User: The target is the IST1 homolog from Bdelloidea: MPDNKWTADLKTVLQVAKARLDVREKKKSEQVAKERYTVADYVRNNKVPRARIAVEHLVREDYKIEAMDRIEAYLDTLLMRMQLIKDRPKNGAVDPAIEQPLANFFMGCTISYTRYT
The starting design is an 85-residue minibinder: PLSPAERAERARARRVVAEIRRRSRETGELFFEAVRLRREGAPEAEIERQKARAYRAAIRGILFIVEAFLESEEVAVQFFFPDYQ

Structure prediction before any mutation:
């Protein structure tokens, strides 16, 4: 494959993936925002058992949003690197500029991060 | 406590996450091989062939991850927050 076609294909995949994830994340965020008001109503009306159940659901939904945010941030990082390659001479340092970030992305996908940092 | 359906979904998600991690390791290794070839002064044609292999794997890997997350939000949670139960 020519490098220009390969680079364009990868950029397209990243852009489409980001757009699909962004739509899903925004819809989930709107749903969670509505659920927060529901929890507030349960608390205001002293419906503690219902409030507890709704909070548990809300926490799980927040984890889903955070997960989508994390993958979107990785895709944004890759897209930024792709743009730098596009703005530089083809035969220069272009290949190291994207090859290492891609390798790091996938190696990061092989291990879990802990909450202890 | 989890329902039987929720336990089954989490078990499926764990298997999908394992597949994501396996594919990601393989893809990363393809990129590292291209870097090694360049560092060692391999012929440009050989470097370009290895780079093409790595890029094809990257496209497939990104699509696999994104489709998995879109099909199951539980996969996304387990991928980023494996300690969450």
């Amino acid at each position: 494959m020519p490098d220009n076609k390969w680079t364009a294909d990868l950029k397209t995949v990243l852009q489409v993936a980001k757009a699909r994830l962004d739509v899903r994340e925004k819809k989930k965020s709107e749903q969670v925002a509505k659920e927060r008001y529901t929890v507030a109503d349960y608390v205001r009306n002293n419906k503690v058992p219902r409030a507890r159940i709704a909070v548990e659901h809300l926490v799980r939904e927040d984890y889903k949003i955070e997960a989508m945010d994390r993958i979107e941030a990785y895709l944004d990082t890759l897209l930024m690197r792709m743009q730098l390659i596009k703005d530089r001479p083809k035969n220069g340092a272009v290949d190291p500029a994207i090859e290492q970030p891609l390798a790091n992305f996938f190696m990061g996908c092989t291990i879990s991060y802990t909450r202890y940092t | 406590p989890l329902s039987p359906a929720e336990r089954a979904e989490r078990a499926r998600a764990r298997r999908v996450v394992a597949e994501i991690r396996r594919r990601s390791r393989e893809t990363g290794e393809l990129f590292f091989e291209a870097v090694r070839l360049r560092r060692e002064g391999a012929p440009e044609a050989e470097i370009e062939r290895q780079k093409a292999r790595a890029y094809r794997a990257a496209i497939r890997g990104i699509l696999f991850i994104v489709e998995a997350f879109l099909e199951s939000e539980e996969v996304a949670v387990q991928f980023f927050f494996p300690d969450y139960q």
Where do they meet?

Model: The binder's three helices lie against a mostly helical site. Its first helix meets the target around Glu99 to Thr110, its second runs along Trp6 to Arg24, and its third, with the following loop, covers Arg60 to Tyr74. All structures and binding changes here are computed predictions, unconfirmed by measurement.

User: What does Val16Ile/Glu67Asp do to the binder?

Model: It ranks higher than the start and becomes the reference, the design to beat. Position 16 has no stable contact with either side chain. The shorter Asp67 loses the salt bridge to the target's Arg20 in this prediction, while binder Tyr84 picks up target Val59. These contacts do not really explain the gain.

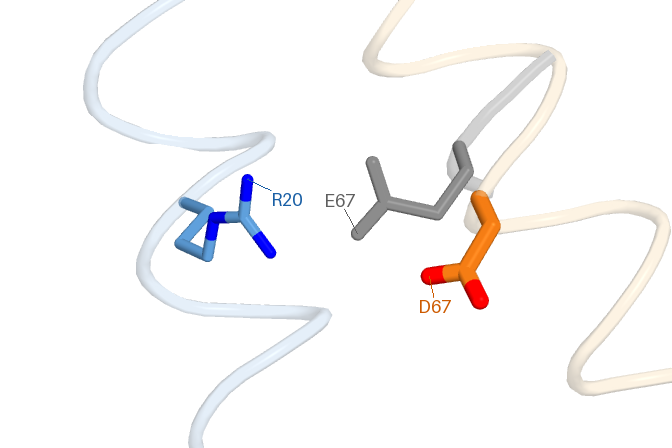
Glu67Asp near the target's Arg20, with the old side chain gray, the new one orange and target residues blue. Dashes in these pictures mark polar contacts in a single prediction; only those that persist from model to model count as bonds in the text.

User: What about Ala34Val/Lys51Met on that reference?

Model: The ranking is about level, so the reference stays. Val34, in the first helix, reaches the target's Glu99, while Met51, in the second, gives up lysine's salt bridge to that residue and only grazes it. The gain and loss may offset each other.

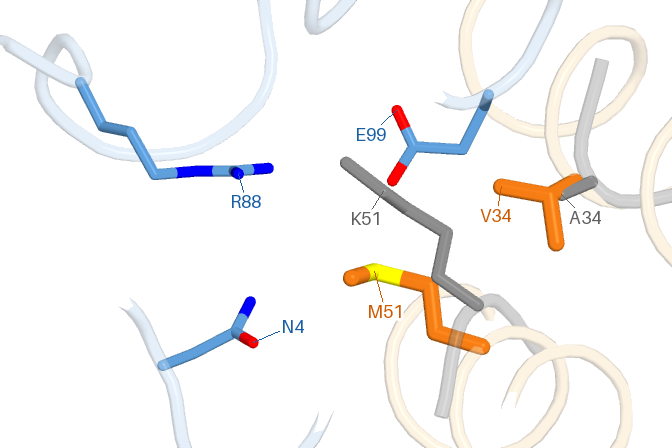
Lys51Met/Ala34Val with target Asn4, Arg88 and Glu99, the old binder laid onto the new pose.

User: And Ser24Leu/Lys51His?

Model: It is predicted to be harmless but no help, and is not kept. Leu24 adds the target's Cys109 to its Phe106 contact, and His51 swaps the salt bridge with target Glu99 for a hydrogen bond. The binder shifts, and its Tyr55 and Ile62 lose target Leu102 and Phe106 respectively, perhaps cancelling any benefit.

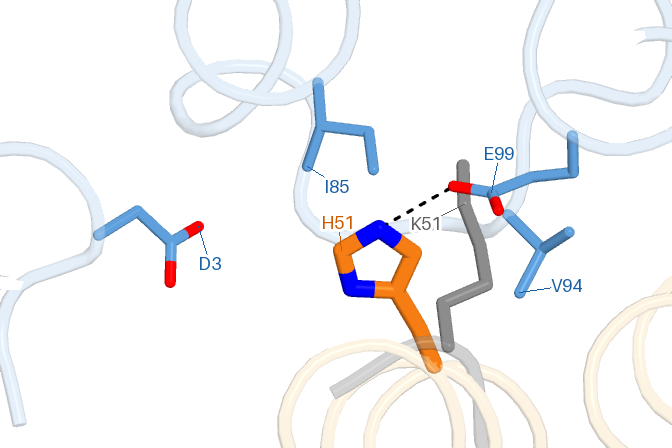
Lys51His with target Asp3, Ile85, Val94 and Glu99, the old binder laid onto the new pose.

User: How does Val35Ile/Ile59Lys fare?

Model: This variant is expected to be a stronger binder and becomes the reference. Val35 hardly reached the target, whereas the longer Ile35 rests against its Glu99 and Gln100. In the second helix, Lys59 trades isoleucine's contacts with target Leu10 and Leu102 for Val13 and a salt bridge to Asp9. Lysine plausibly suits this spot by offering both a hydrocarbon stem and a charged tip, though either mutation could supply the gain.

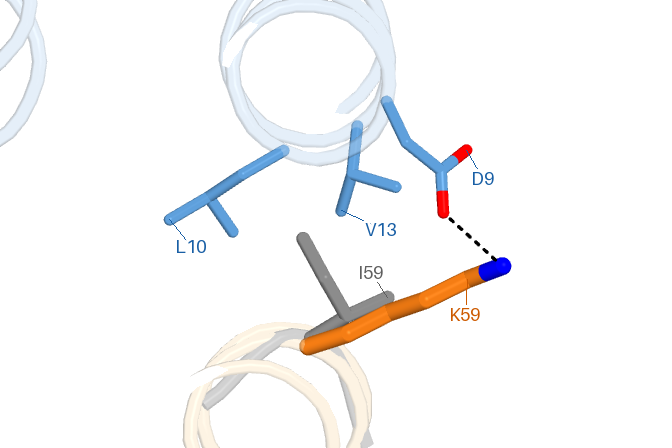
Ile59Lys with target Asp9, Leu10 and Val13, the old binder laid onto the new pose.

User: What happens with Phe32Leu/Phe80Tyr?

Model: The model sees little difference, and the reference holds. Leu32 keeps the target's Ala103 but loses Met107. Tyr80, in the third helix, loses target Tyr74 but hydrogen-bonds to the backbone of Ile71, and its ring still covers Ala67 and Arg70.

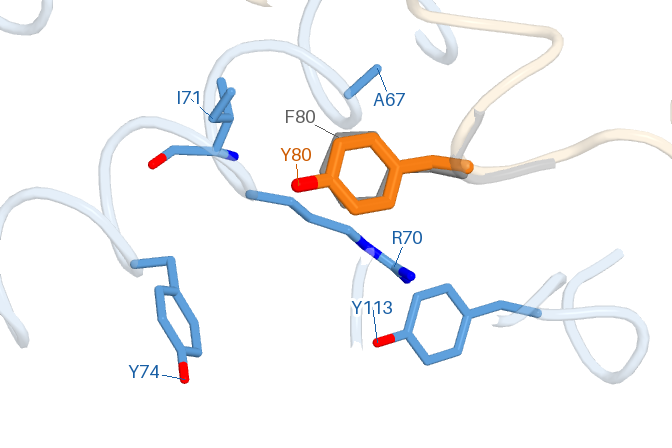
Phe80Tyr with target Ala67, Arg70, Ile71, Tyr74 and Tyr113.

User: And Phe32Arg/Phe81Met?

Model: That pair ranks lower and is dropped. Arg32 loses the target's Ala103, bringing a charge to a nonpolar patch. In the loop, Met81 keeps target Tyr63 and Glu66 but misses Ala67 and Arg70. Losing either ring's broad surface could be responsible.

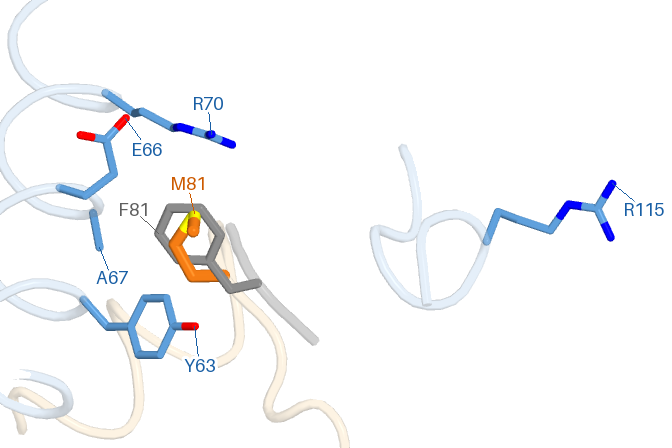
Phe81Met with target Tyr63, Glu66, Ala67, Arg70 and Arg115.

User: What does Phe80Trp/Phe81Trp do?

Model: By the model it is more likely to bind, and it is the new reference. Trp80 keeps phenylalanine's contacts, adds the target's Tyr113 and hydrogen-bonds to the backbone of Ala67. Trp81 exchanges target Arg70 for Arg115. The larger rings seem to bridge the target's helix and its terminal loop, although their separate shares are unknown.

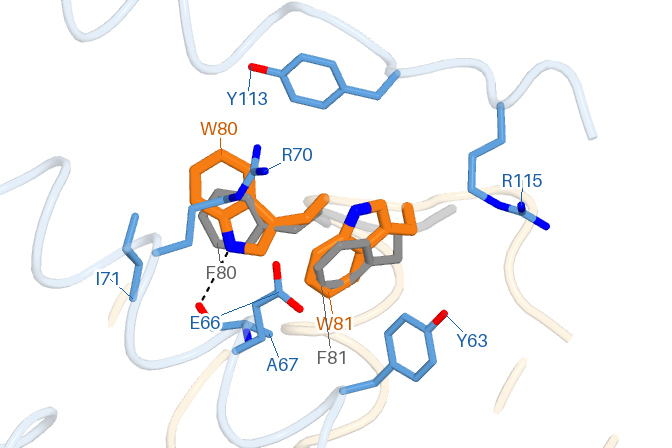
Phe80Trp/Phe81Trp with target Tyr63, Glu66, Ala67, Arg70, Ile71, Tyr113 and Arg115.

User: How about Phe32Leu/Val77Asp?

Model: It ranks far lower and is discarded. Leu32 retains the target's Ala103 and Met107, but Asp77, in the third helix, only brushes the Lys64 that valine leaned on. Since Phe32Leu appeared earlier in a neutral pair, suspicion falls on aspartate, which may be partly shielded from water without gaining a salt bridge.

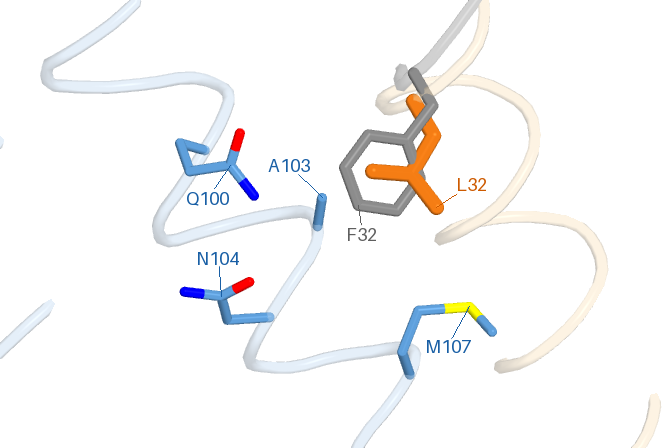
Phe32Leu with target Gln100, Ala103, Asn104 and Met107.

User: And Phe31Ile/Phe79Tyr?

Model: The pair is predicted to be harmful, so the reference stands. Ile31 touches the same target residues as the ring did: Glu99, Leu102, Ala103 and Phe106. Tyr79 loses target Cys109, and the binder's Lys51 and Tyr55 lose their polar links to Glu99. A looser fit at 31 or a poorly accommodated hydroxyl at 79 might explain it.

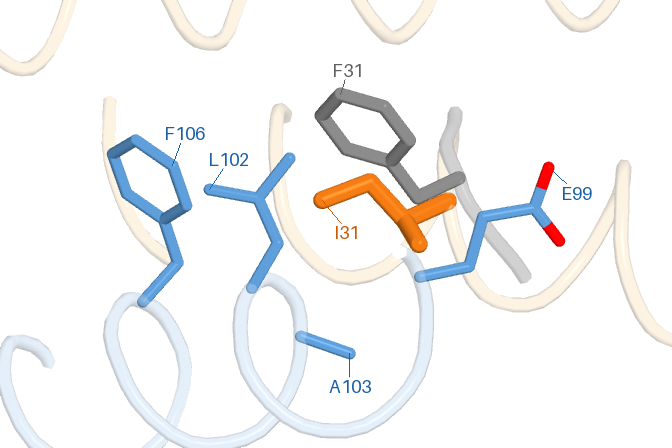
Phe31Ile with target Glu99, Leu102, Ala103 and Phe106.

User: What about Lys51Arg/Trp80Phe?

Model: A weaker binder is expected, and neither mutation is kept. Arg51 preserves the salt bridge to the target's Glu99 but not to Asp3. Phe80 touches the same residues as tryptophan but lacks the ring NH for bonding to the backbone of target Ala67. Either lost polar link could matter.

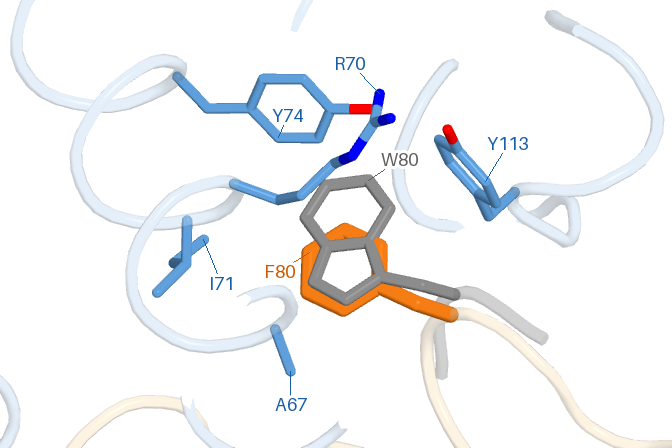
Trp80Phe with target Ala67, Arg70, Ile71, Tyr74 and Tyr113.

User: How does Val77Glu/Pro82Leu compare?

Model: It is much less likely to bind, by the model, and is set aside. Glu77 lies against the target's Arg60 and Lys64 yet forms no salt bridge. Leu82 largely loses proline's contact with target Tyr113 and may loosen the binder's loop. Both acids at 77 now accompany large drops, suggesting that nearby positive charges are not enough to accommodate one.

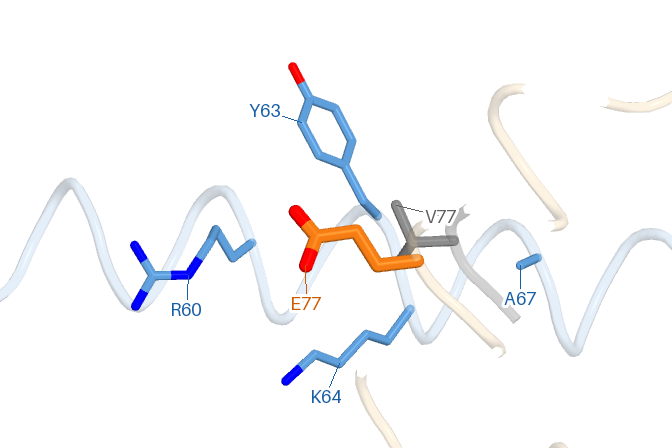
Val77Glu with target Arg60, Tyr63, Lys64 and Ala67.

User: And Tyr55Val/Ala76Phe?

Model: This falls far below the reference in the ranking and is not adopted. Tyr55, in the second helix, spans the target's Trp6, Thr7, Leu10, Glu99 and Leu102 and hydrogen-bonds to Glu99, while valine keeps only Trp6. Phe76 gains contact with target Lys64, Ala67 and Met68. The missing tyrosine is the likelier cause, though crowding at 76 could contribute.

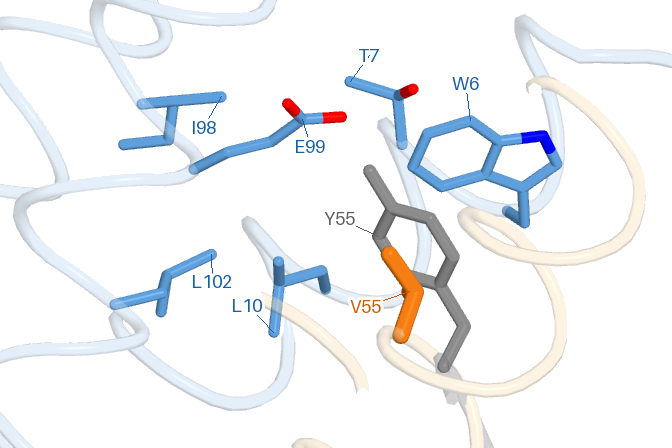
Tyr55Val with target Trp6, Thr7, Leu10, Ile98, Glu99 and Leu102.

User: What does Ile62Leu/Leu70Met do?

Model: It ranks lower, leaving the reference in place. Both lie in the second helix. Leu62 adds the target's Leu10 and Phe105 to Leu14 and Phe106, and Met70 keeps leucine's contacts. Binder Val66 loses target Leu21, but the contacts offer no clear explanation.

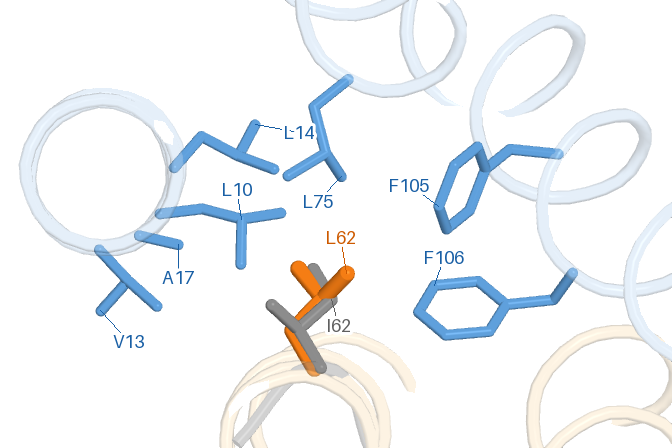
Ile62Leu with target Leu10, Val13, Leu14, Ala17, Leu75, Phe105 and Phe106.

User: What about Ile35Leu/Asp83Ala?

Model: The predicted effect is neutral, so nothing carries forward. Leu35 meets the target's Glu99 and Gln100 just as isoleucine does. Asp83, in the loop, only skimmed target Thr114, so alanine probably has little to lose.

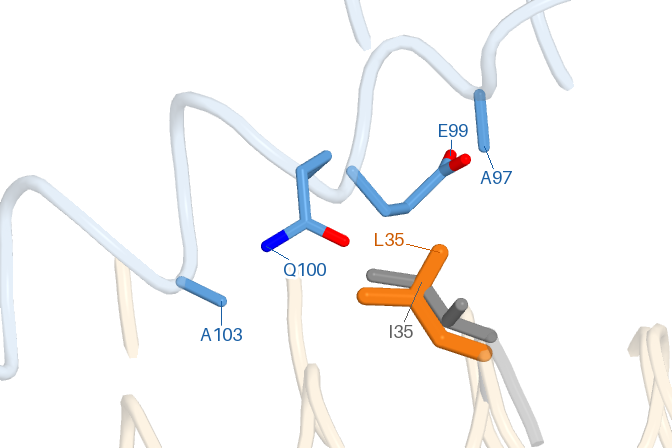
Ile35Leu with target Ala97, Glu99, Gln100 and Ala103.

User: And Phe69Leu/Tyr84Glu?

Model: It ranks about the same, and the reference remains. Leu69, in the second helix, keeps the target's Met68 and Ile71 and adds Leu21. Glu84 gives up tyrosine's contact with target Tyr63. Neither ring appears essential, unless the changes compensate for each other.

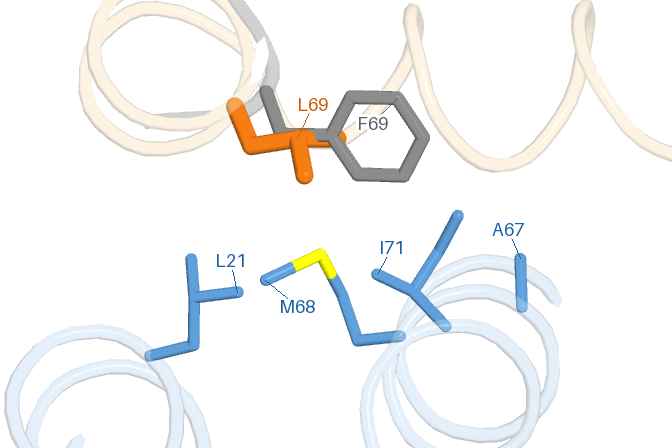
Phe69Leu with target Leu21, Ala67, Met68 and Ile71.

User: How does Ile35Lys/Trp81Leu do?

Model: It is expected to be a much weaker binder and is dropped. Lys35 replaces isoleucine's packing with a hydrogen bond to the target's Gln100. Leu81 keeps only target Tyr63, losing Glu66, Ala67 and Arg115. As with Met81, the result fits a need for a broad ring, but Lys35 may share the blame.

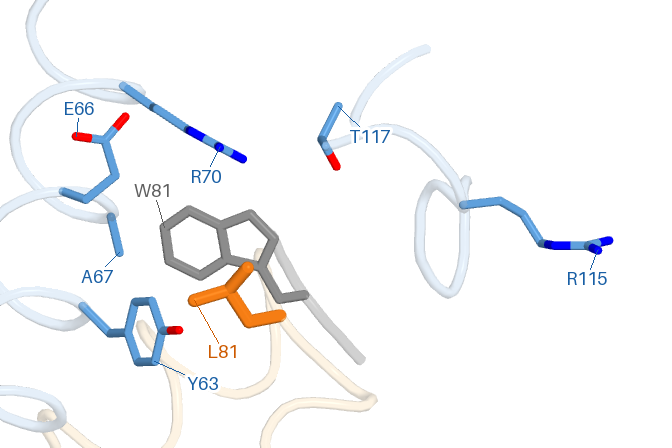
Trp81Leu with target Tyr63, Glu66, Ala67, Arg70, Arg115 and Thr117.

User: What happens with Gly28Ala/Trp80Leu?

Model: The model rates it less likely to bind, so it is not kept. Ala28, in the first helix, makes firmer contact with the target's Phe106 and Met107. Leu80 loses target Tyr74, Tyr113 and the backbone hydrogen bond to Ala67. Leucine may be too small for this site, though the added methyl at 28 could also cost something.

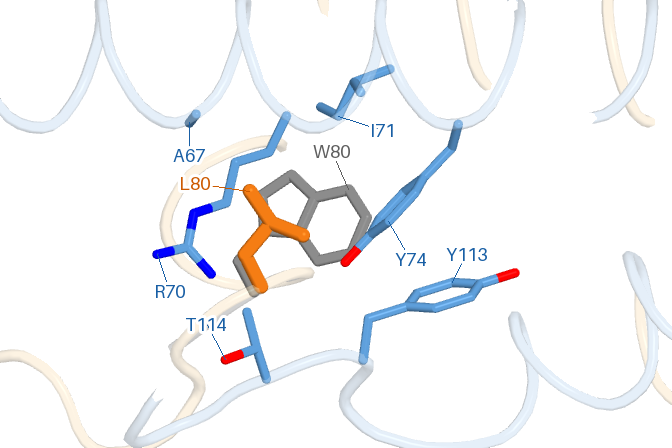
Trp80Leu with target Ala67, Arg70, Ile71, Tyr74, Tyr113 and Thr114.

User: And Arg21Tyr/Leu70Ala?

Model: The pair is predicted to be very harmful, and the reference is unchanged. Tyr21, in the first helix, touches the target's Cys109 and Thr110 but loses arginine's hydrogen bonds to the backbone of Cys109 and Ile111. Ala70 keeps its backbone hydrogen bond to target Arg24 but loses leucine's packing against Arg20, Leu21 and Arg24. Either loss could account for the drop.

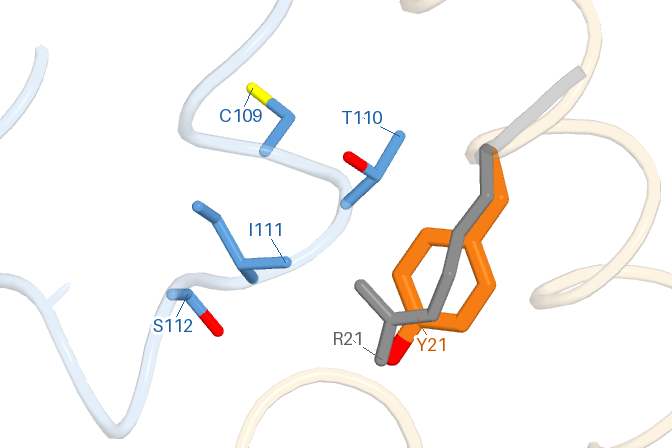
Arg21Tyr with target Cys109, Thr110, Ile111 and Ser112.

User: Which design is best overall?

Model: The one carrying Val16Ile/Val35Ile/Ile59Lys/Glu67Asp/Phe80Trp/Phe81Trp: PLSPAERAERARARRIVAEIRRRSRETGELFFEAIRLRREGAPEAEIERQKARAYRAAKRGILFIVDAFLESEEVAVQFWWPDYQ
It ranks far higher than the start and has a confidently predicted interface, in which Asp67 does form a salt bridge with the target's Arg20.

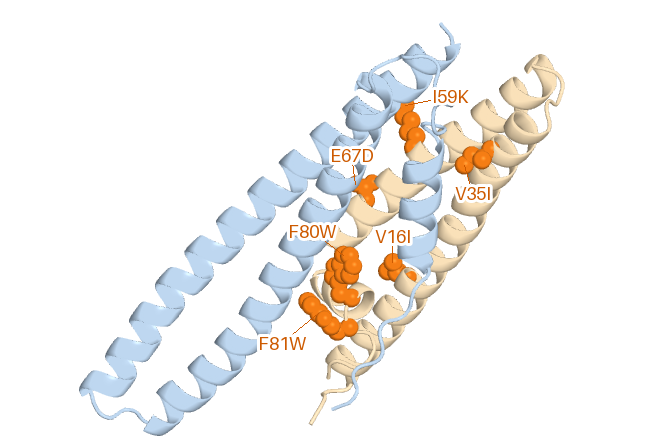
The final complex, with the target pale blue, the binder pale orange and side chains that differ from the start as orange spheres.

User: So what does this target want from a binder?

Model: The predictions favor broad aromatic contacts supported by well-placed polar links, though paired mutations make each position's role an inference. Tryptophans at binder positions 80 and 81 cover the target's Tyr63 to Tyr74 stretch and reach Tyr113 and Arg115. Binder Tyr55 spans target Trp6, Leu10 and Leu102 while bonding to Glu99. Nonpolar side chains suit binder positions 31, 62, 70 and 77, preferably Phe, Ile, Leu and Val respectively, and either Ile or Leu fits at 35.

Among charged binder residues, the model favors Lys59 beside target Asp9 and Arg21 against the backbone of Cys109 and Ile111. Lys51 links target Asp3 and Glu99, but looks more replaceable, as do binder positions 69, 83 and 84.

The predictions argue against acids at binder position 77, positive charges at 32 or 35, smaller side chains at 55, 70, 80 or 81, and giving up the hydrogen bonds of Arg21.